# Fitting a minibinder to lipoate–protein ligase

How can a small protein cover exposed hydrophobic side chains while also satisfying the backbone groups and charges beside them? That is the problem posed by this site on lipoate–protein ligase from Desulfurococcaceae. All structures and outcomes here are model predictions, and none comes from an experiment.

The target sequence, possibly a single domain: MLKSESIVLRHGKTVKIDLVLSDDCRVQEIIISGDFFIYPEESLEGLEERLKGCGEPACIEEAFKTLESSTLLGVNFEDVKRRIAEAVEKCTGVRGGGAD

The starting binder: NLEKLKKAVGVRNRDQKYDKNGNPVYDVTEEEAIKLAEIYEREAKKRGIKIEIELDKDGILTIIFEDGEKIIFPIQQ

Folding the sequences together gives this model.
Amino acid sequence: MLKSESIVLRHGKTVKIDLVLSDDCRVQEIIISGDFFIYPEESLEGLEERLKGCGEPACIEEAFKTLESSTLLGVNFEDVKRRIAEAVEKCTGVRGGGAD
Amino acid sequence: NLEKLKKAVGVRNRDQKYDKNGNPVYDVTEEEAIKLAEIYEREAKKRGIKIEIELDKDGILTIIFEDGEKIIFPIQQ
Repeated sequence: MLKSESIVLRHGKTVKIDLVLSDDCRVQEIIISGDFFIYPEESLEGLEERLKGCGEPACIEEAFKTLESSTLLGVNFEDVKRRIAEAVEKCTGVRGGGAD
Repeated sequence: NLEKLKKAVGVRNRDQKYDKNGNPVYDVTEEEAIKLAEIYEREAKKRGIKIEIELDKDGILTIIFEDGEKIIFPIQQ
């Protein structure tokens, strides 16, 4: 059973996180969008790709380290990270998905 | 390289604004405008790409690329 969620953050500019979690509460799809600035732009795509498959805080933390060399304006990605981690933890704590 | 420089601003903006000529428009603060001008000038110089950076009296920062395409940054406060 897939879980879809849209998370909206307001830190000057609006950031939207469209998140789909797998039955075992791993990130299956994620799109981070908004009217914020990131350079180089492939840093965001790289983050989204590295988040796919994450089901634990260490995986999420490691994925966000790729942004350390990027210029970010109008967004606090620590809050983005926290909200993603919370969604995964909530998924795990509620049901944990199905019997795999 | 020129396409990557143009894409440095905004990612997957679902409500992308455009002016009447089809140029992308991004509302910015004064601080953001300064940083963006620095980023575009630095990165264009590294790539050997010519750009023009204009700030008009109405507080509109415009980045003009060598192929004539523009990105518009109205400074909000």

Initially, a long binder loop lies across target S33, F37, I38, Y39 and L44, while the binder's second helix meets target K13, F37, Y39, T71 and L73. Each candidate is made from, and compared with, the best design so far, called the template.

## The second helix and the long loop

What does I39L do in the second helix? Predicted affinity is essentially unchanged, and the template stays. Leucine still covers target Y39 but loses target T71, while binder E32 slips off target L73. Those lost contacts may be dispensable.

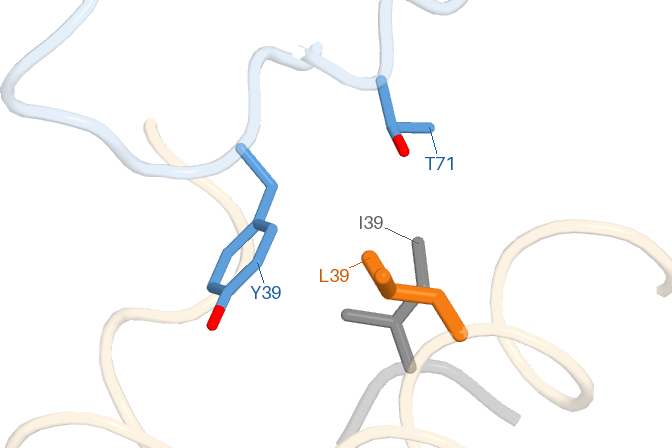
Binder I39L beside target Y39 and T71, with the old side chain gray, the new one orange and target residues blue. Each close-up shows one of several predicted models, with close polar atoms joined by dashes; some don't hold up in repeat predictions, and the text doesn't count them.

How about the loop edits V11L, R12H and Q76V? They leave predicted affinity about level and are not kept. Binder position 11 moves from target I38 and L44 to F37. Histidine gives up arginine's salt bridge to target E48 but hydrogen-bonds to target F36 and E41, perhaps an even exchange. Binder position 76 makes no lasting contact either way.

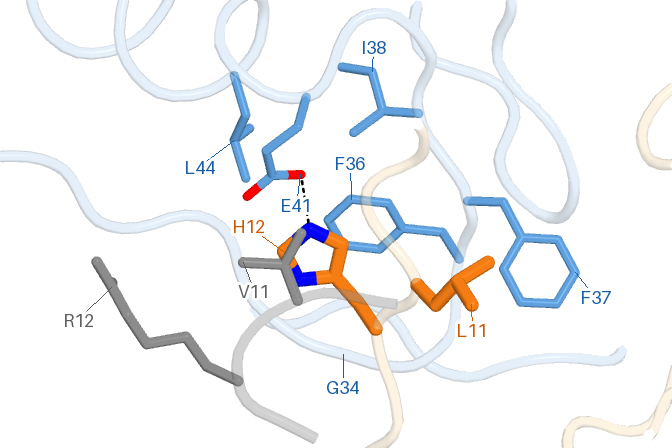
R12H and V11L near target F36, F37 and E41, with the old binder laid onto the new pose.

What follows from V9I, N13R and R14Y in the long loop? Predicted affinity hardly moves, so the template stands. Isoleucine still touches target F37, the new arginine pairs with target D35, and tyrosine replaces a like-charge encounter with target K16 by packing. These contacts look favorable and do not explain the flat result.

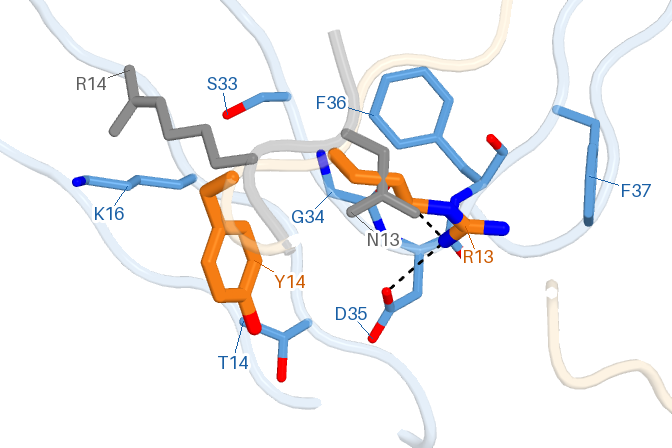
R14Y and N13R near target T14, K16, G34 and D35.

Suppose the second helix takes L36M, I39K and R47V? Predicted affinity decreases, and the candidate, which cannot be placed reliably, is dropped. In the template, binder L36 covers target F37 and L73, binder I39 covers target Y39 and T71, and binder R47 is peripheral. Adding charge to this patch may be costly, but no edit is isolated.

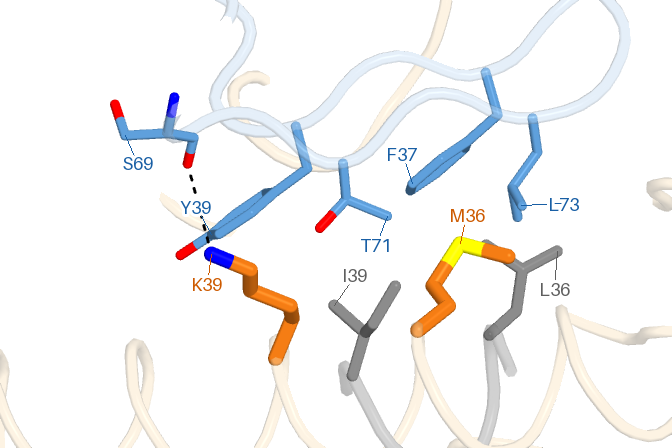
I39K and L36M near target F37, Y39, T71 and L73.

And A8M in the loop, E32F in the second helix and F73L in the third strand? This combination decreases predicted affinity and is set aside. Its pose is uncertain, so new contacts cannot be read. Phenylalanine cannot reproduce the salt bridge from binder E32 to target K13, which is one possible cause.

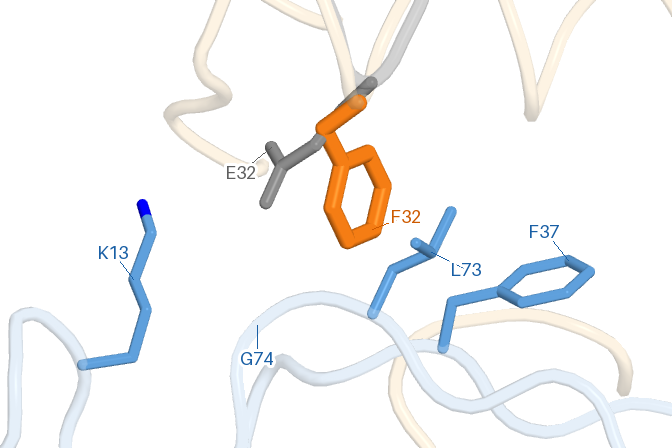
E32F near target K13, F37, L73 and G74.

## The loop along the target's backbone

What happens with G10T alone? Predicted affinity increases, and this candidate becomes the template. Glycine only grazes the target, whereas threonine pairs backbone to backbone with target I38, packs against it and hydrogen-bonds to the backbone of target E41. Its methyl and hydroxyl plausibly suit this mixed surface, and its branching may steady the loop.

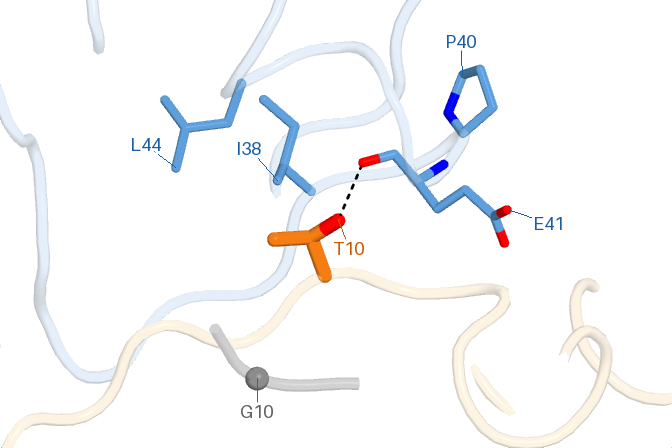
G10T near target I38, E41 and L44, with the old binder laid onto the new pose.

Where do V11E and R14V in the loop, with helical R42K, lead? To a decrease in predicted affinity, so none is retained. Valine 14 settles against target T14, S33 and G34, but binder position 11 leaves target F37, as does binder V28. Lysine 42 finds no steady partner. A carboxylate may be unwelcome beside that aromatic ring.

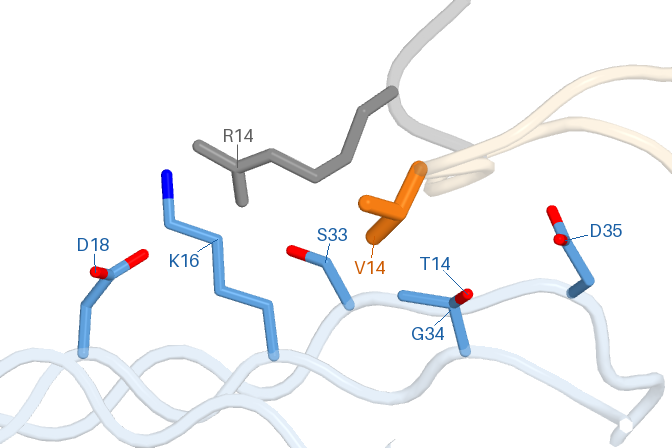
R14V near target T14, K16, S33 and G34.

What of R12G and N13S in the loop, plus helical K35Q? Predicted affinity decreases, no dependable pose emerges, and the template stays. Its R12 bonds to the backbone of target I32 and G34, lies against S33 and L44, and pairs with E48. Removing that side chain is a likely cause, although the other edits also alter residues that touch target G34 and L73.

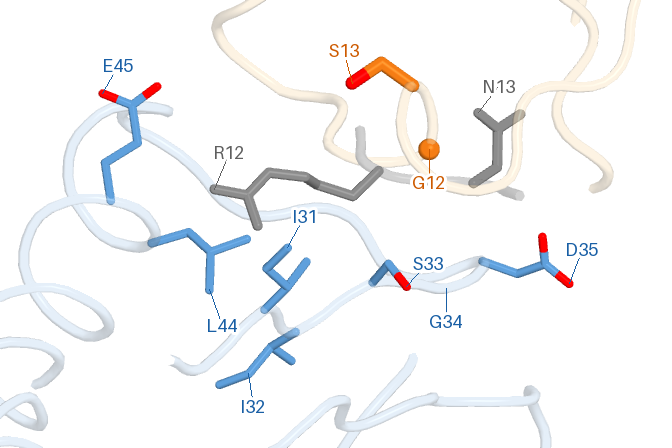
R12G and N13S near target I32, S33, G34 and L44.

How does the loop respond to A8V, V11T and N13Q? Predicted affinity increases greatly, and all three enter the template. Valine 8 keeps the backbone bond to target E41 and adds packing against Y39. Threonine 11 stays on target F37, glutamine 13 trades a backbone bond with target G34 for contact with D35, and binder R12 gains target F36. A closer overall fit may be responsible, but credit cannot be divided.

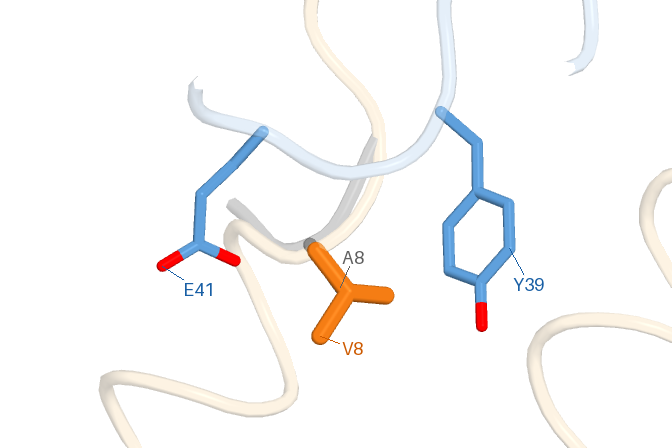
A8V beside target Y39 and E41.

## The hydrophobic patch and its rim

What comes of R14I in the loop with E32M and R42K in the helix? Predicted affinity holds steady, and so does the template. Isoleucine removes a positive charge near target K16 and rests on T14, S33 and G34, while lysine hydrogen-bonds to target Y39. Methionine adds packing on target F37 and G74 but forfeits the salt bridge to K13. Gains and losses may cancel.

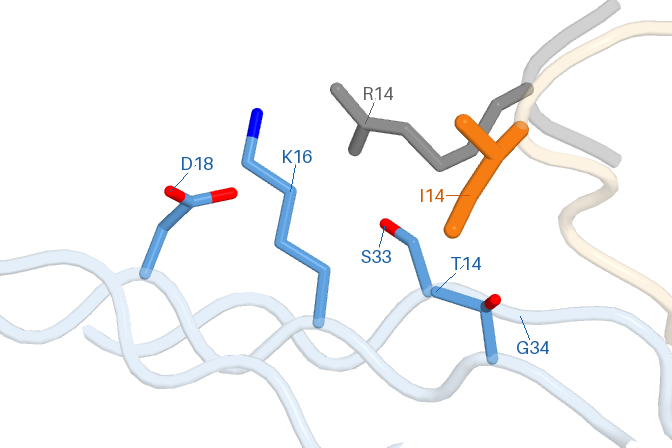
R14I near target T14, K16, S33 and G34.

What if R14I and R42K come with helical K35I instead? Now predicted affinity increases, and the three edits are carried forward. The shared edits make the same contacts as before, and isoleucine 35 replaces lysine against target L73. The difference from the previous candidate could reflect a more hydrophobic partner for that leucine, retention of binder E32, or both.

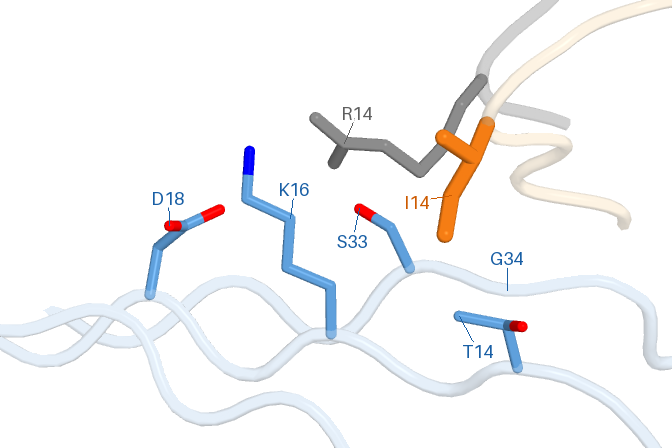
R14I beside target T14, K16, D18, S33 and G34.

What is the effect of L36F in the second helix? Predicted affinity decreases sharply, so leucine stays. Phenylalanine still reaches target F37 and L73, but packing is lost between binder T10 and target I38, binder R12 and target F36, and binder F73 and target F37. The larger ring probably disturbs how the whole binder sits.

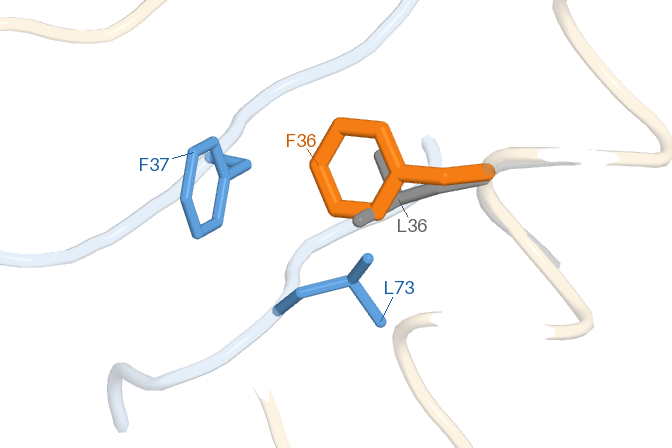
L36F against target F37 and L73.

## The loop's flanks and the third strand

How does V8R fare in the loop? A large decrease in predicted affinity rules it out. Arginine keeps the backbone bond to target E41 and adds a salt bridge to E42. However, binder T10 loses its hydrogen bond to target E41, binder K42 loses its bond to target Y39, and binder R12 leaves target F36. The new charge pair seems to come at the expense of the surrounding fit.

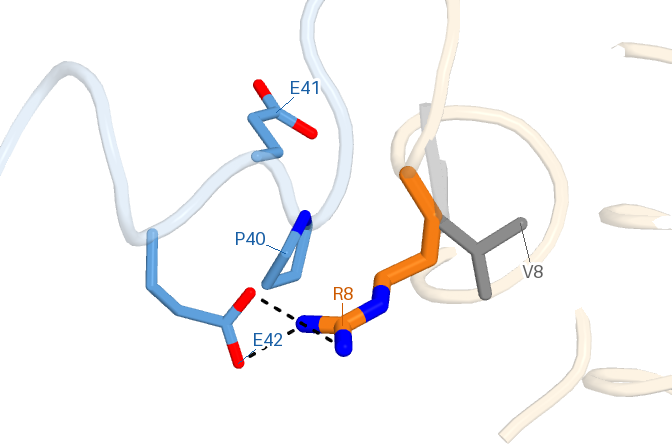
V8R near target P40, E41 and E42.

What about shortening loop side chains through V8A, T10S and Q13N? Predicted affinity decreases, and the template is unchanged. Backbone bonds to target E41 and I38 survive, and asparagine adds bonds to target G34 and D35. Serine, though, lacks threonine's packing on target L44 and its bond to the E41 backbone, which may contribute to the decline.

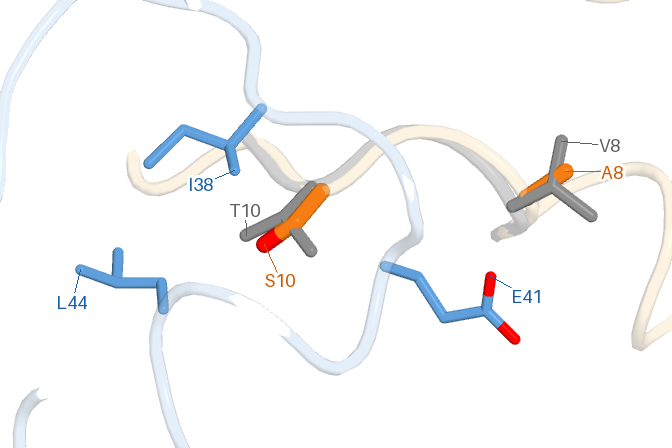
T10S and V8A near target I38, E41 and L44.

What does F73L do by itself in the third strand? There is no appreciable change in predicted affinity, and the edit is not adopted. Leucine loses phenylalanine's contact with target F37, suggesting that this contact is secondary. It also hints that A8M or E32F drives the earlier decrease, though the template differs.

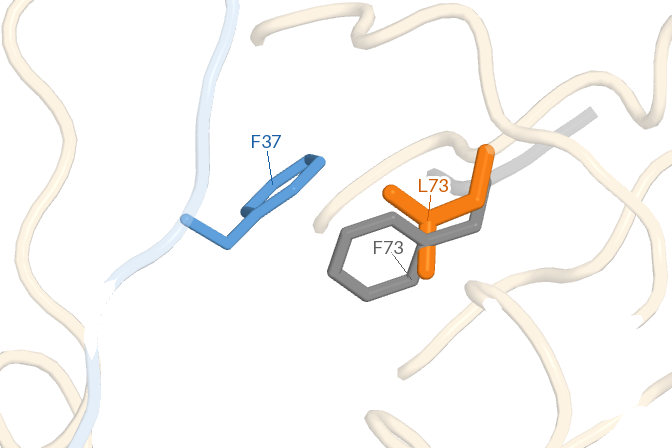
F73L beside target F37.

And if the loop takes V8A, T10G and I14R? Predicted affinity decreases steeply, so the template stands. Backbone pairing with target E41 and I38 persists, but glycine loses threonine's packing and its hydrogen bond to target E41, and arginine brings positive charge back beside target K16. Backbone pairing alone appears insufficient to preserve the fit.

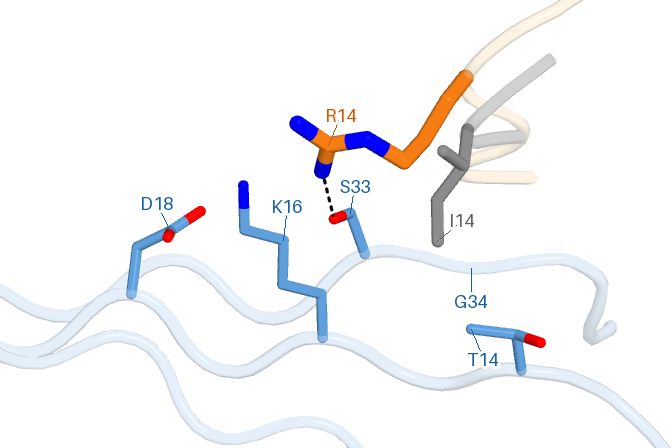
I14R near target T14, K16, S33 and G34.

## The whole interface

The best design carries A8V, G10T, V11T, N13Q, R14I, K35I and R42K, and its predicted affinity is far above that of the starting binder.

Its sequence: NLEKLKKVVTTRQIDQKYDKNGNPVYDVTEEEAIILAEIYEKEAKKRGIKIEIELDKDGILTIIFEDGEKIIFPIQQ

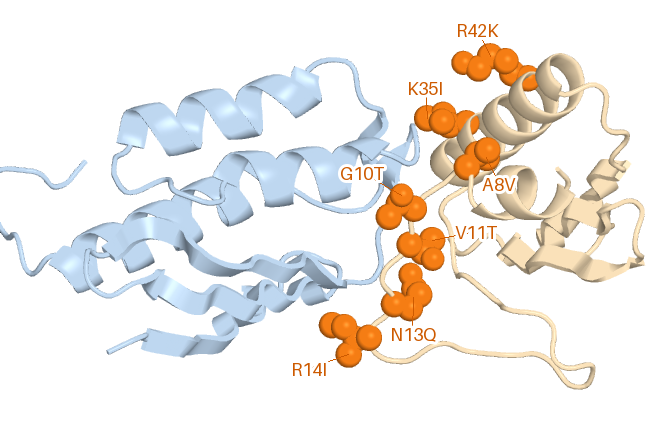
The final complex, with the target pale blue, the binder pale orange and side chains that differ from the start as orange spheres.

So what does this target want? The predictions favor a loop that pairs with the backbone of target G34, I38 and E41. Threonine at binder position 10 has the clearest support, offering both packing and a hydrogen bond. Compact, branched residues at binder positions 8, 11 and 14 are favored in combination. Binder R12 reaches target E48, although a candidate with histidine there holds level.

Over target F37, Y39 and L73, the predictions favor aliphatic side chains at binder positions 35, 36 and 39, particularly leucine at 36. Binder V9, Y26 and V28 help cover target F37. At the rim, binder E32 pairs with target K13, and binder K42 and E43 hydrogen-bond to target Y39.

The clearest things to avoid are phenylalanine at binder position 36 and arginine at 8. Combined edits also caution against glutamate at 11, glycine at 12 and lysine at 39. In these predictions, a new contact is worth having only after weighing what it displaces.